How does an antibody grip a surface where charged and greasy side chains sit side by side? Covering an oily patch releases water favorably, but covering a charge costs energy unless a partner replaces the water it loses. That is the problem posed by the helices and loops of our target, an HTH merR-type domain-containing protein from Bacillota. Every structure and binding outcome here is a computer prediction, and none comes from an experiment.

Here is the target sequence: MESSSKDPVFSISVAARLVGTSIRVLRYYEEMGLITPYRTDGNTRLYSDHNIKKLKLVFLLQKEKEVNLSGIKIILGIIADQKMTDGKVKELLLKF

We start from this antibody Fv: VH: QVQLQHSGGGLEQPGGSLRISCAASGFSVNFHEMSWVRQAPGKGLQWVSTIRPFSDITHYADSVRGRFTVSRDTSKNMVYLQMNSLRVEDTALYYCVKGPLTSAFWGQGTLVTVSS VL: DIQMTQSPATLSVSPGETVTLSCRASQSVEIELAWYRHKAGQAPMILVSGASNLQSGAPARFSGSGYGTEFTLTITSLQSEDFAVYYCLQSYKYPDTFGQGTKVEVK

In silico complex, binder last:
């Protein structure tokens, strides 16, 4: 029923638009290991809704909260381990 | 608030060297792509060089490759452009720019004049 | 390298007119295109990024469109501060490249 949120359906240009950033920044995030988009047989990147949500958080942490790479990885790990909702994450980030 | 303060501009002779600087405040130069863009008198904008975030990976326009070096000092929050083997055509207003040029914050620029 | 070619080179218009500026890339840059307005004595001001995303601080009379190799900037109801030079810029692939500029001047 909700499996479509993990379906890799978005091109990198659509993903950049949805996140509110540039293609260059998304390629940078993949290079740094923050995201692993699906690769087609032709080596084209495709992104899921789940990927977009994660990328929006990474972009916020880097650009607005100025968290370094290792800090971003730690925060993402804590969020996953604690199974935090998007609303809870947003609430906590507004405090700091 | 984001600020970019330029220094180091001036007059040099062809073949000389000059280092121009950009002091950043309100953000870390290590966390953002930093670029130099120039405009020669009566000419358009020209990208010169970029240093990537979280790395020392650099890129240069063909016209400056091998002569110019972009770098940063994260402890001082500074970006530098070392310009060697200067030519008259390097005369320009040089801008320090935070972020990819498609979403950039620009400094006010510093003038570099190369003439004999 | 990706060449960016702007047209026209100069545009003479009256305040209040609607104008369209063009930018062509020598190869696809997808949406990695920005438009700048550059008034003499000021730093360049970004107007549009991602081909069509109006930037914070840019007046609503500006709009961009395009994908791949063909892009336009439209200025509706042109104001006095809009008489300036406009540049398109791609950052899809290094080296980043600007177009040569379109000068918009009062008729």
């Amino acid at each position: 029923m909700e499996s479509s949120s993990k379906d890799p359906v978005f091109s990198i240009s659509v993903a950049a638009r949805l996140v509110g950033t540039s293609i260059r920044v998304l390629r940078y995030y993949e290079e740094m290991g923050l995201i692993t988009p699906y690769r087609t047989d032709g080596n084209t990147r495709l992104y899921s809704d789940h990927n977009i949500k994660k990328l929006k958080l990474v972009f916020l942490l880097q650009k607005e909260k100025e968290v370094n790479l290792s800090g971003i990885k730690i925060i993402l790990g804590i969020i996953a381990d604690q199974k935090m909702t998007d609303g809870k994450v947003k609430e906590l980030l507004l405090k700091f | 608030q984001v600020q970019l303060q330029h220094s180091g501009g001036g007059l040099e002779q062809p073949g000389g060297s000059l280092r121009i600087s950009c002091a950043a405040s309100g953000f870390s130069v290590n966390f953002h792509e930093m670029s130099w863009v120039r405009q020669a008198p009566g000419k358009g904008l020209q990208w010169v060089s970029t240093i990537r975030p979280f790395s020392d990976i650099t890129h240069y326009a063909d016209s400056v490759r091998g002569r110019f070096t972009v770098s940063r000092d994260t402890s001082k929050n500074m970006v530098y452009l070392q310009m060697n083997s200067l030519r008259v055509e390097d005369t320009a207003l040089y801008y320090c720019v935070k972020g990819p040029l498609t979403s950039a914050f620009w400094g006010q620029g510093t003038l570099v004049t190369v003439s004999s | 390298d990706i060449q960016m070619t702007q047209s026209p080179a100069t545009l003479s218009v009256s305040p209040g007119e609607t104008v369209t500026l063009s930018c062509r890339a020598s190869q696809s840059v997808e949406i990695e295109l920005a438009w700048y307005r550059h008034k003499a004595g000021q730093a360049p001001m970004i107007l549009v990024s991602g081909a069509s995303n109006l930037q914070s601080g840019a007046p609503a009379r500006f709009s961009g469109s395009g994908y791949g190799t063909e892009f336009t900037l439209t200025i509706t109801s042109l104001q006095s501060e809009d008489f300036a030079v406009y540049y398109c810029l791609q950052s899809y692939k290094y080296p980043d490249t600007f177009g040569q500029g379109t000068k918009v001047e009062v008729k």

Antibody residues are marked VH or VL and numbered sequentially along each chain, and residues without a chain label belong to the target. Each mutant is made from the running best and compared with it.

We begin with VH F54P, VL I31V and VL Y94H. The starting antibody has no reliable placement on the target, so we cannot say what the old residues touch. The mutant ranks worse. Its placement is also uncertain, leaving no contacts to explain the result, and we keep the starting design.

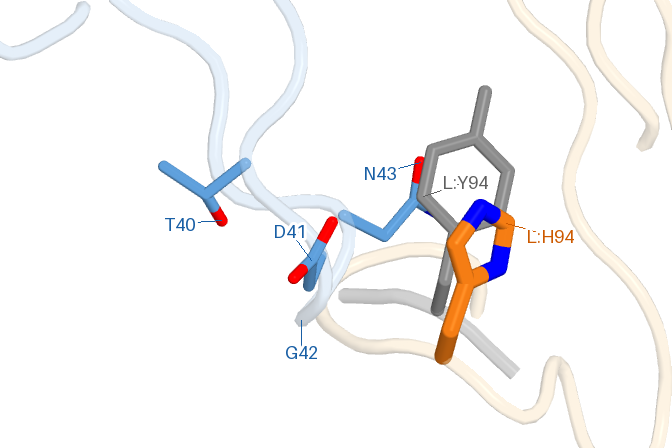
VL Y94H near target Thr40, Asp41, Gly42 and Asn43, with the old binder laid onto the new pose, the old side chain gray, the new one orange and the target's residues blue. The close-ups each come from a single predicted structure, whose polar contacts are dashed; the description keeps to bonds found in a majority of the models.

Now take VL E30D, VL Y92N and VL Y94S, which shorten an acid and trade two tyrosines for small polar residues, again with no known contacts to start from. Computed binding goes down. The antibody still finds no definite position, so the cause is unclear.

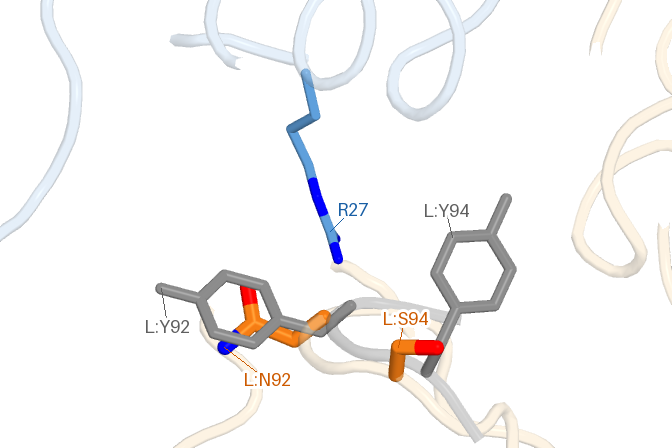
VL Y94S and VL Y92N near target Arg27, with the old binder laid onto the new pose.

Still working from the unplaced starting design, we try VH S28T, VH I57K and VL K93N. The modelled interface improves greatly, and all three enter the running best.

We now have a pose to read. VH Thr28 hydrogen-bonds to Glu66 through both backbone and side chain, VH Lys57 forms a salt bridge with Glu31, and VL Asn93 grazes Arg24 and Arg27. Adding a positive charge beside a glutamate and removing one beside arginines both make electrostatic sense, but we cannot apportion the credit.

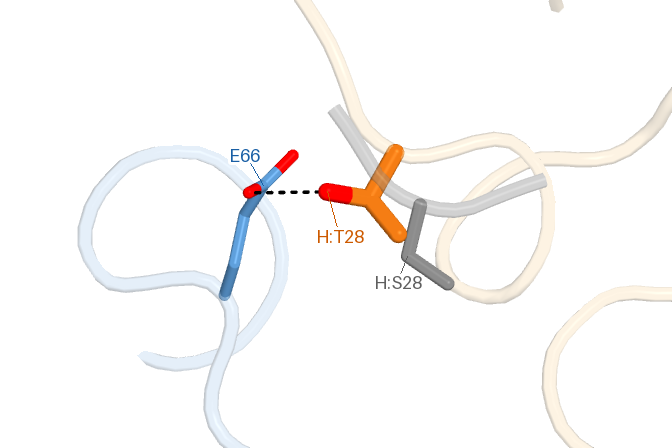
VH S28T beside target Glu66.

Next come VH R52L, VL G50M and VL D96Y. VH Arg52 lies against Tyr28 and pairs with Glu31, the backbone of VL Gly50 hydrogen-bonds to Arg17, and VL Asp96 makes a salt bridge with Arg24. By the model, this mutant is far less likely to bind. It has no dependable pose, plausibly because the charged partners of Glu31 and Arg24 are removed together.

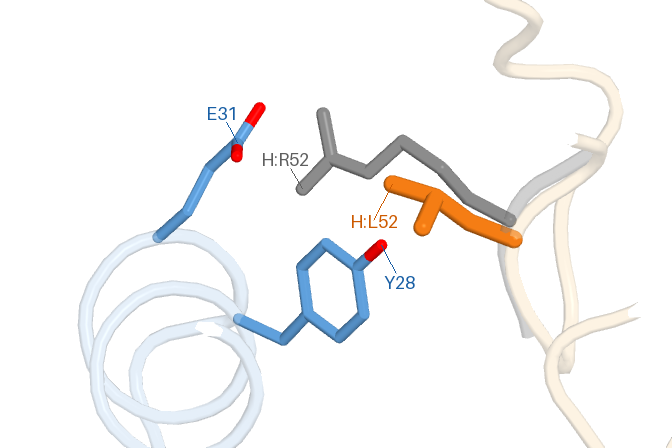
VH R52L with target Tyr28 and Glu31, the mutant laid onto the earlier design's pose.

Consider VH F31Y, VL G50E and VL Y92W. VH Phe31 rests on the loop from Glu66 to Asn68, with its backbone bonded to Gln62. VL Gly50 bonds to Arg17, while VL Tyr92 covers Ile23 and Arg27 and hydrogen-bonds to the latter. The combination is expected to hurt.

VL Glu50 does form a salt bridge with Arg17, but the antibody shifts. VH Tyr31 moves to Lys63, VL Trp92 keeps Arg27 but leaves Ile23, and VH Thr28 loses Glu66. The new contacts apparently do not repay what the shift costs.

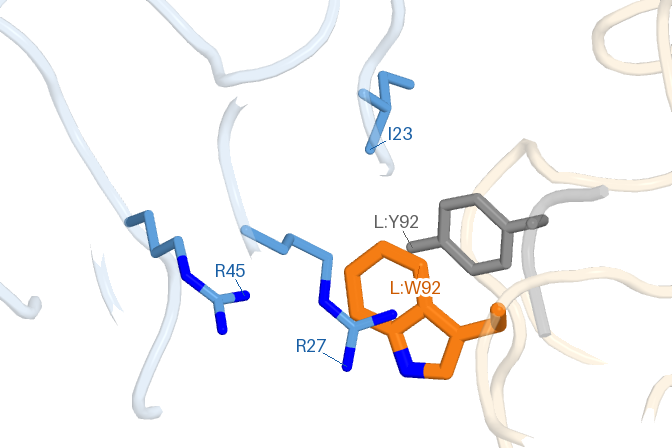
VL Y92W with target Ile23, Arg27 and Arg45.

What about VH F31K alone, replacing the ring that lies on Glu66, Val67 and Asn68? Computed binding goes down sharply, and the model can no longer place the antibody with confidence. Glu66 might look like an inviting partner, but Lys63 is also nearby, and a long, positive side chain may be hard to accommodate here.

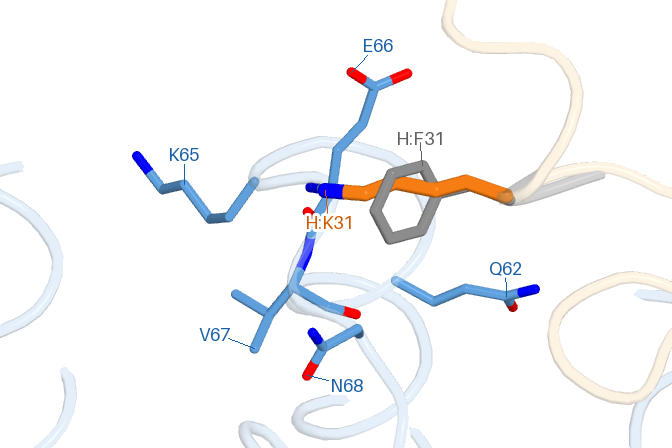
VH F31K near target Gln62 and Lys65 through Asn68, the mutant laid onto the earlier design's pose.

VL E32D removes a single methylene from a residue that sits against Ser22 and Ile23 and hydrogen-bonds to the backbone of Ile23 and Arg24. This mutant ranks better and becomes the running best.

VL Asp32 keeps the same contacts, while VH His32 gains a hydrogen bond to Glu66 and VH Pro53 meets Met32. Backbone NH groups at the start of a helix welcome a carboxylate, and the shorter side chain may serve them while letting the antibody sit closer.

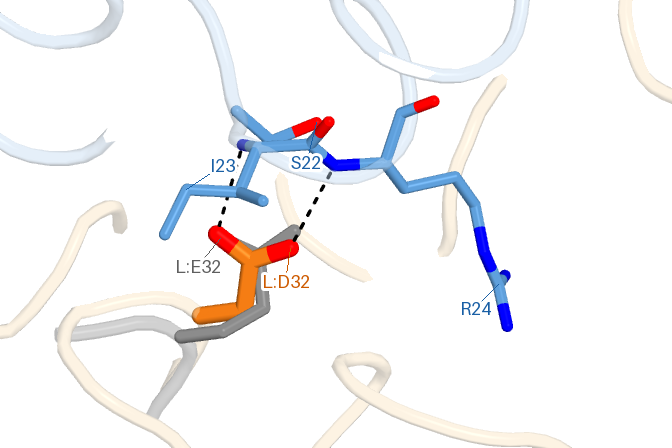
VL E32D with target Ser22, Ile23 and Arg24.

We turn to VH P53F, where the proline touches Tyr28 and Met32. Computed binding goes up, and we carry the substitution forward. VH Phe53 lies against Tyr28, Tyr29 and Gln62, and its backbone hydrogen-bonds to Tyr28. Neighboring VH Phe54 now reaches Ile72, although VH Glu33 loses contact with Tyr28. The ring probably fills this aromatic patch more fully, and replacing proline also frees a backbone NH.

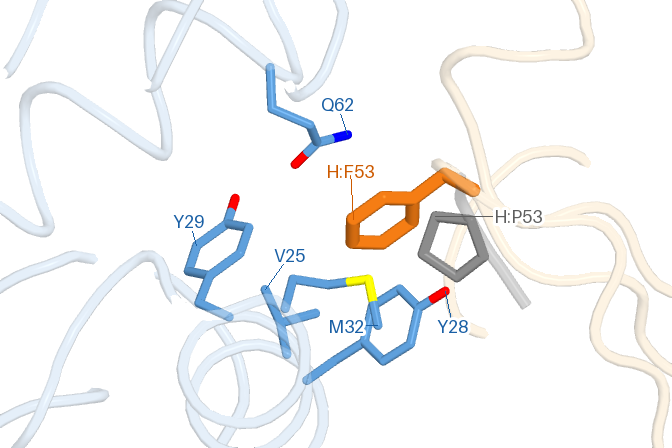
VH P53F among target Val25, Tyr28, Tyr29, Met32 and Gln62.

The next mutant combines VH F53M, VH F54L and VL Y94I. VH Phe53 holds the tyrosine patch we just saw, VH Phe54 nestles among Met32, Gln62, Asn68, Leu69 and Ile72, and VL Tyr94 leans on Arg24. The modelled interface deteriorates badly.

VH Met53 keeps Tyr28 and Gln62 but trades Tyr29 for Val25, and VL Ile94 stays on Arg24. VH Leu54 retains only Gln62, and the first VH loop loses some contacts too. Reduced hydrophobic burial is a likely cause.

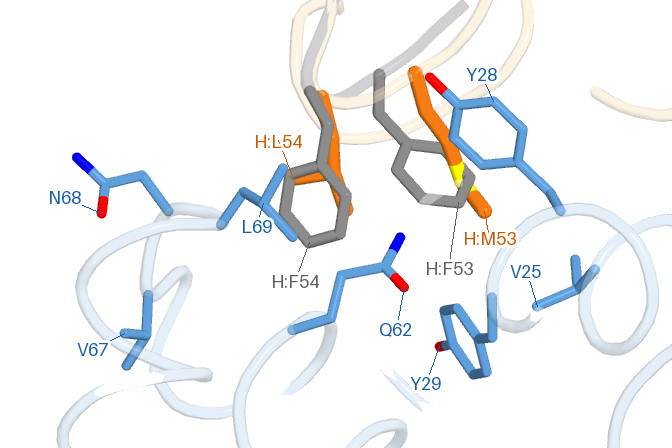
VH F54L and VH F53M with target Val25, Tyr28, Tyr29, Gln62 and Val67 through Leu69.

At those same positions, starting from the same contacts, we try VH F53Y, VH F54L and VL Y94F. This set ranks worse. VH Tyr53 loses Tyr29, and VH Leu54 touches Tyr29, Met32, Gln62 and Leu69 but misses Asn68 and Ile72. VL Phe94 remains on Arg24. Both mutants with VH Leu54 fall short, which suggests that leucine underfills this pocket, though neither tests it alone.

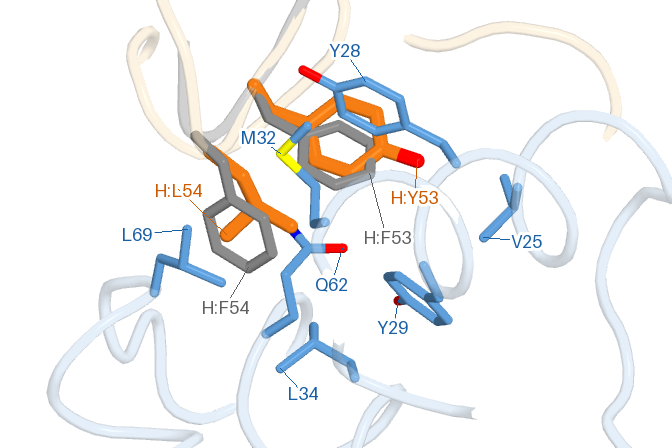
VH F54L and VH F53Y with target Tyr28, Tyr29, Met32, Leu34, Gln62 and Leu69.

Now we make VH R52T, VH T102I and VL D32T. VH Arg52 rests on Tyr28, VH Thr102 just brushes Ser22, and VL Asp32 bonds to the backbone of Ile23 and Arg24. Together they are expected to hurt a great deal. No trustworthy pose remains, so losing the carboxylate at the helix end is only one possible explanation.

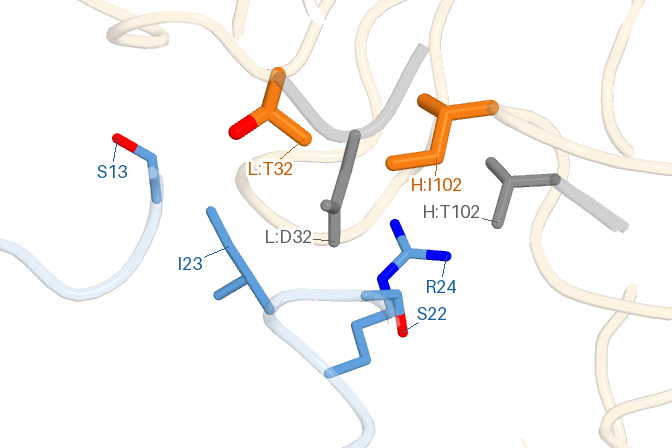
VL D32T and VH T102I with target Ser13, Ser22, Ile23 and Arg24.

Take VH F31S, VH H32Y and VL S91D. VH Phe31 covers the Glu66 loop, VH His32 touches Lys63 and bonds to Glu66, and the backbone of VL Ser91 bonds to Arg24. The mutant ranks far worse.

VH Ser31 keeps only the backbone bond to Gln62, and VH Tyr32 gives up Glu66 for the backbone of Lys63. VL Asp91 adds a salt bridge with Arg24, while VL Asp32 slips off Ser22. The lost hold on Glu66 may matter, as may crowding another acid around an arginine that is already paired.

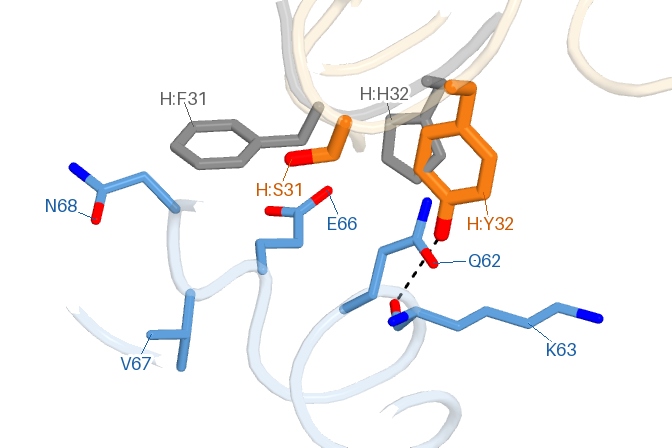
VH F31S and VH H32Y with target Gln62, Lys63, Glu66, Val67 and Asn68.

VH F31R is a single substitution of that same ring on the Glu66 loop. The model finds binding much less likely and offers no settled pose. Arginine thus echoes lysine, strengthening the inference that a long cation does not suit this position.

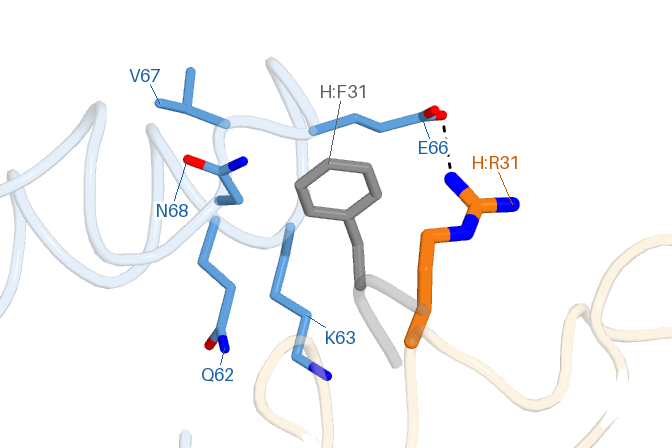
VH F31R with target Gln62, Lys63, Glu66, Val67 and Asn68.

Next we have VH H32W, VH K57M and VL Y94D. VH His32 contacts Lys63 and Glu66, VH Lys57 pairs with Glu31, and VL Tyr94 lies on Arg24. Computed binding goes down steeply, and the placement becomes uncertain. Methionine cannot keep the salt bridge and tryptophan may be too bulky, but we cannot separate these effects from that of the new acid.

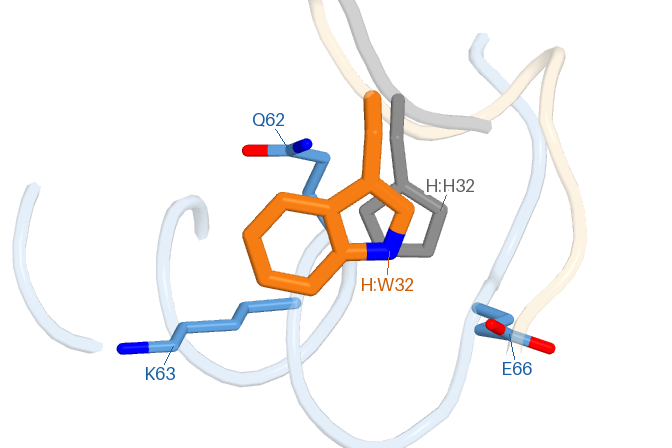
VH H32W with target Gln62, Lys63 and Glu66.

Consider VH F27Y, VH T28K and VH F54Q. VH Phe27 skims Glu66, VH Thr28 hydrogen-bonds to it, and VH Phe54 occupies the pocket by Met32, Leu69 and Ile72. The modelled interface deteriorates.

VH Tyr27 remains peripheral. VH Lys28 keeps the backbone bond to Glu66 but loses the side-chain bond and forms no salt bridge, and VH His32 loses its bond there too. VH Gln54 bonds to the backbone of Val67 and Leu69, which may be a poor exchange for hydrophobic packing.

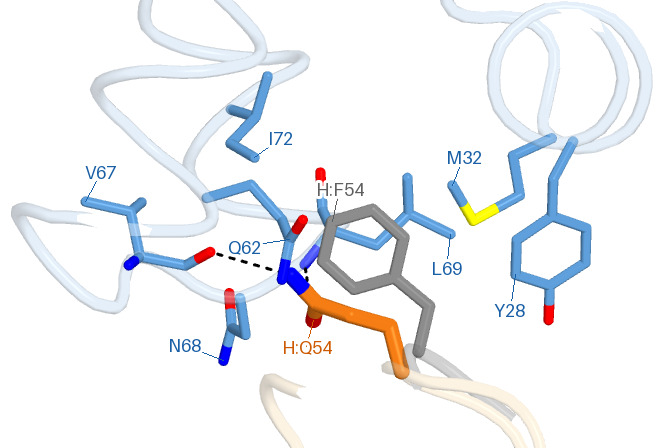
VH F54Q among target Tyr28, Met32, Gln62, Val67, Asn68, Leu69 and Ile72.

We move to VH F53L, VL N53G and VL D96F. VH Phe53 sits on Tyr28, Tyr29 and Gln62, VL Asn53 hardly reaches Arg17, and VL Asp96 pairs with Arg24. This mutant ranks much worse and cannot be placed reliably. That also happened when VL Asp96 was last replaced, pointing to its salt bridge, although other substitutions accompany it both times.

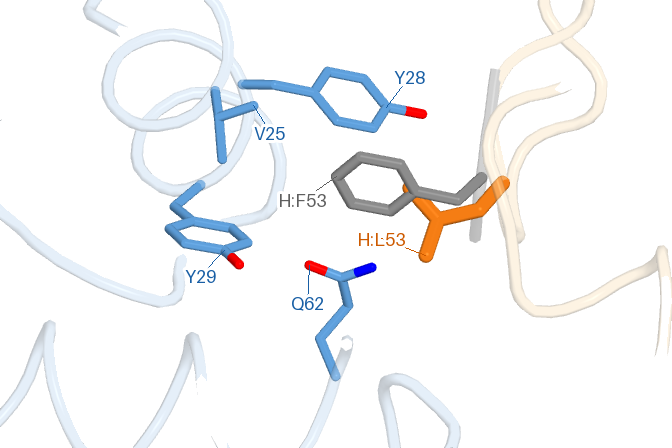
VH F53L with target Val25, Tyr28, Tyr29 and Gln62, the mutant laid onto the earlier design's pose.

VH F31H, VH F53I and VL D32F alter the residues on the Glu66 loop, the tyrosine patch and the Ile23 helix end, respectively. Binding is far less likely, by the model. The antibody adopts a different pose, with VL Phe32 on Val25, Tyr28 and Tyr29, and neither VH His31 nor VH Ile53 in consistent contact. Phenylalanine cannot make the aspartate's backbone bonds, which may contribute to the rearrangement.

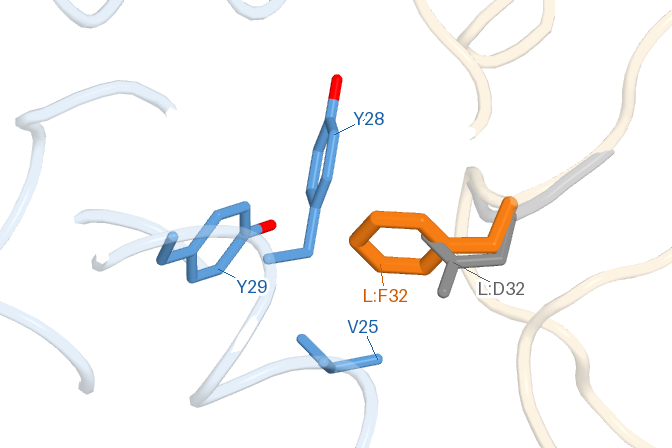
VL D32F with target Val25, Tyr28 and Tyr29, the old binder laid onto the new pose.

Now take VH F31S, VL E30L and VL Y94F. VH Phe31 lies along the Glu66 loop, VL Glu30 touches Ile23, and VL Tyr94 rests on Arg24. Computed binding goes up, and this becomes the running best.

VH Ser31 keeps the backbone bond to Gln62 and touches Glu66, VL Leu30 lies on Ile23, and VL Phe94 stays on Arg24. VL Tyr92 also settles against Arg27. Leucine is plausibly a better neighbor for isoleucine than glutamate is, but no mutant isolates it. The other two substitutions appeared earlier in losing combinations, so a group's result need not apply to each member.

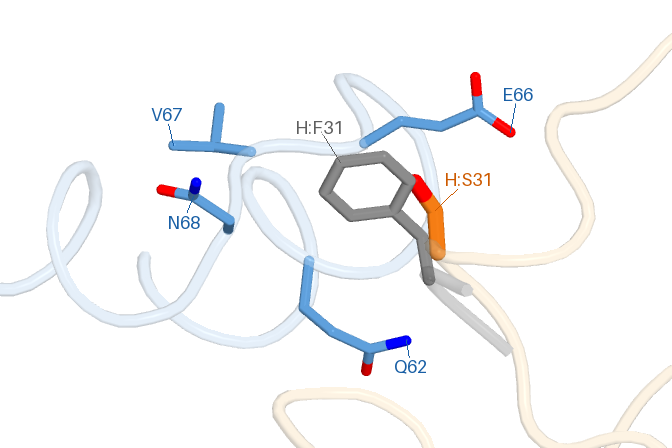
VH F31S with target Gln62, Glu66, Val67 and Asn68.

That mutant is the best overall, ranking far better than the start, with a confidently predicted interface. It carries VH S28T, F31S, P53F and I57K, together with VL E30L, E32D, K93N and Y94F.

Here is its sequence: VH: QVQLQHSGGGLEQPGGSLRISCAASGFTVNSHEMSWVRQAPGKGLQWVSTIRFFSDKTHYADSVRGRFTVSRDTSKNMVYLQMNSLRVEDTALYYCVKGPLTSAFWGQGTLVTVSS VL: DIQMTQSPATLSVSPGETVTLSCRASQSVLIDLAWYRHKAGQAPMILVSGASNLQSGAPARFSGSGYGTEFTLTITSLQSEDFAVYYCLQSYNFPDTFGQGTKVEVK

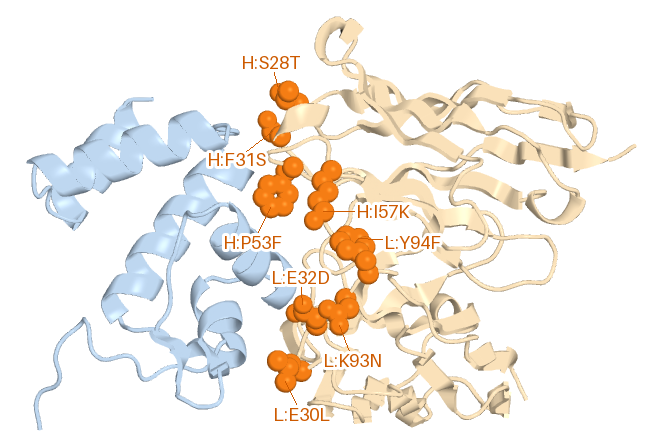
The whole final complex, with the target pale blue, the binder pale orange and the side chains that differ from the start as orange spheres.

So what does this target want? The predictions favor phenylalanines at VH 53 and VH 54, filling the surface from Tyr28 and Tyr29 across to Met32, Leu69 and Ile72, and a short acid at VL 32 for the backbone of Ile23 and Arg24. VH Phe53 and VL Asp32 have the cleanest support, since each helps as a single substitution.

Around that core, on the evidence of grouped substitutions and modelled contacts, they favor matched charges, with VH Lys57 for Glu31, and VL Asp96 and VH Glu33 for Arg24. VH Thr28 and VH His32 supply hydrogen bonds to Glu66, while VL Leu30, VL Tyr92 and VL Phe94 provide nonpolar or aromatic cover for Ile23, Arg27 and Arg24.

VH 31 can be as small as serine, but the predictions argue strongly against lysine or arginine there. They also disfavor combinations that replace the central phenylalanines or strip away established salt bridges, and a new salt bridge is not expected to help if it comes at the cost of the contacts already holding the antibody in place.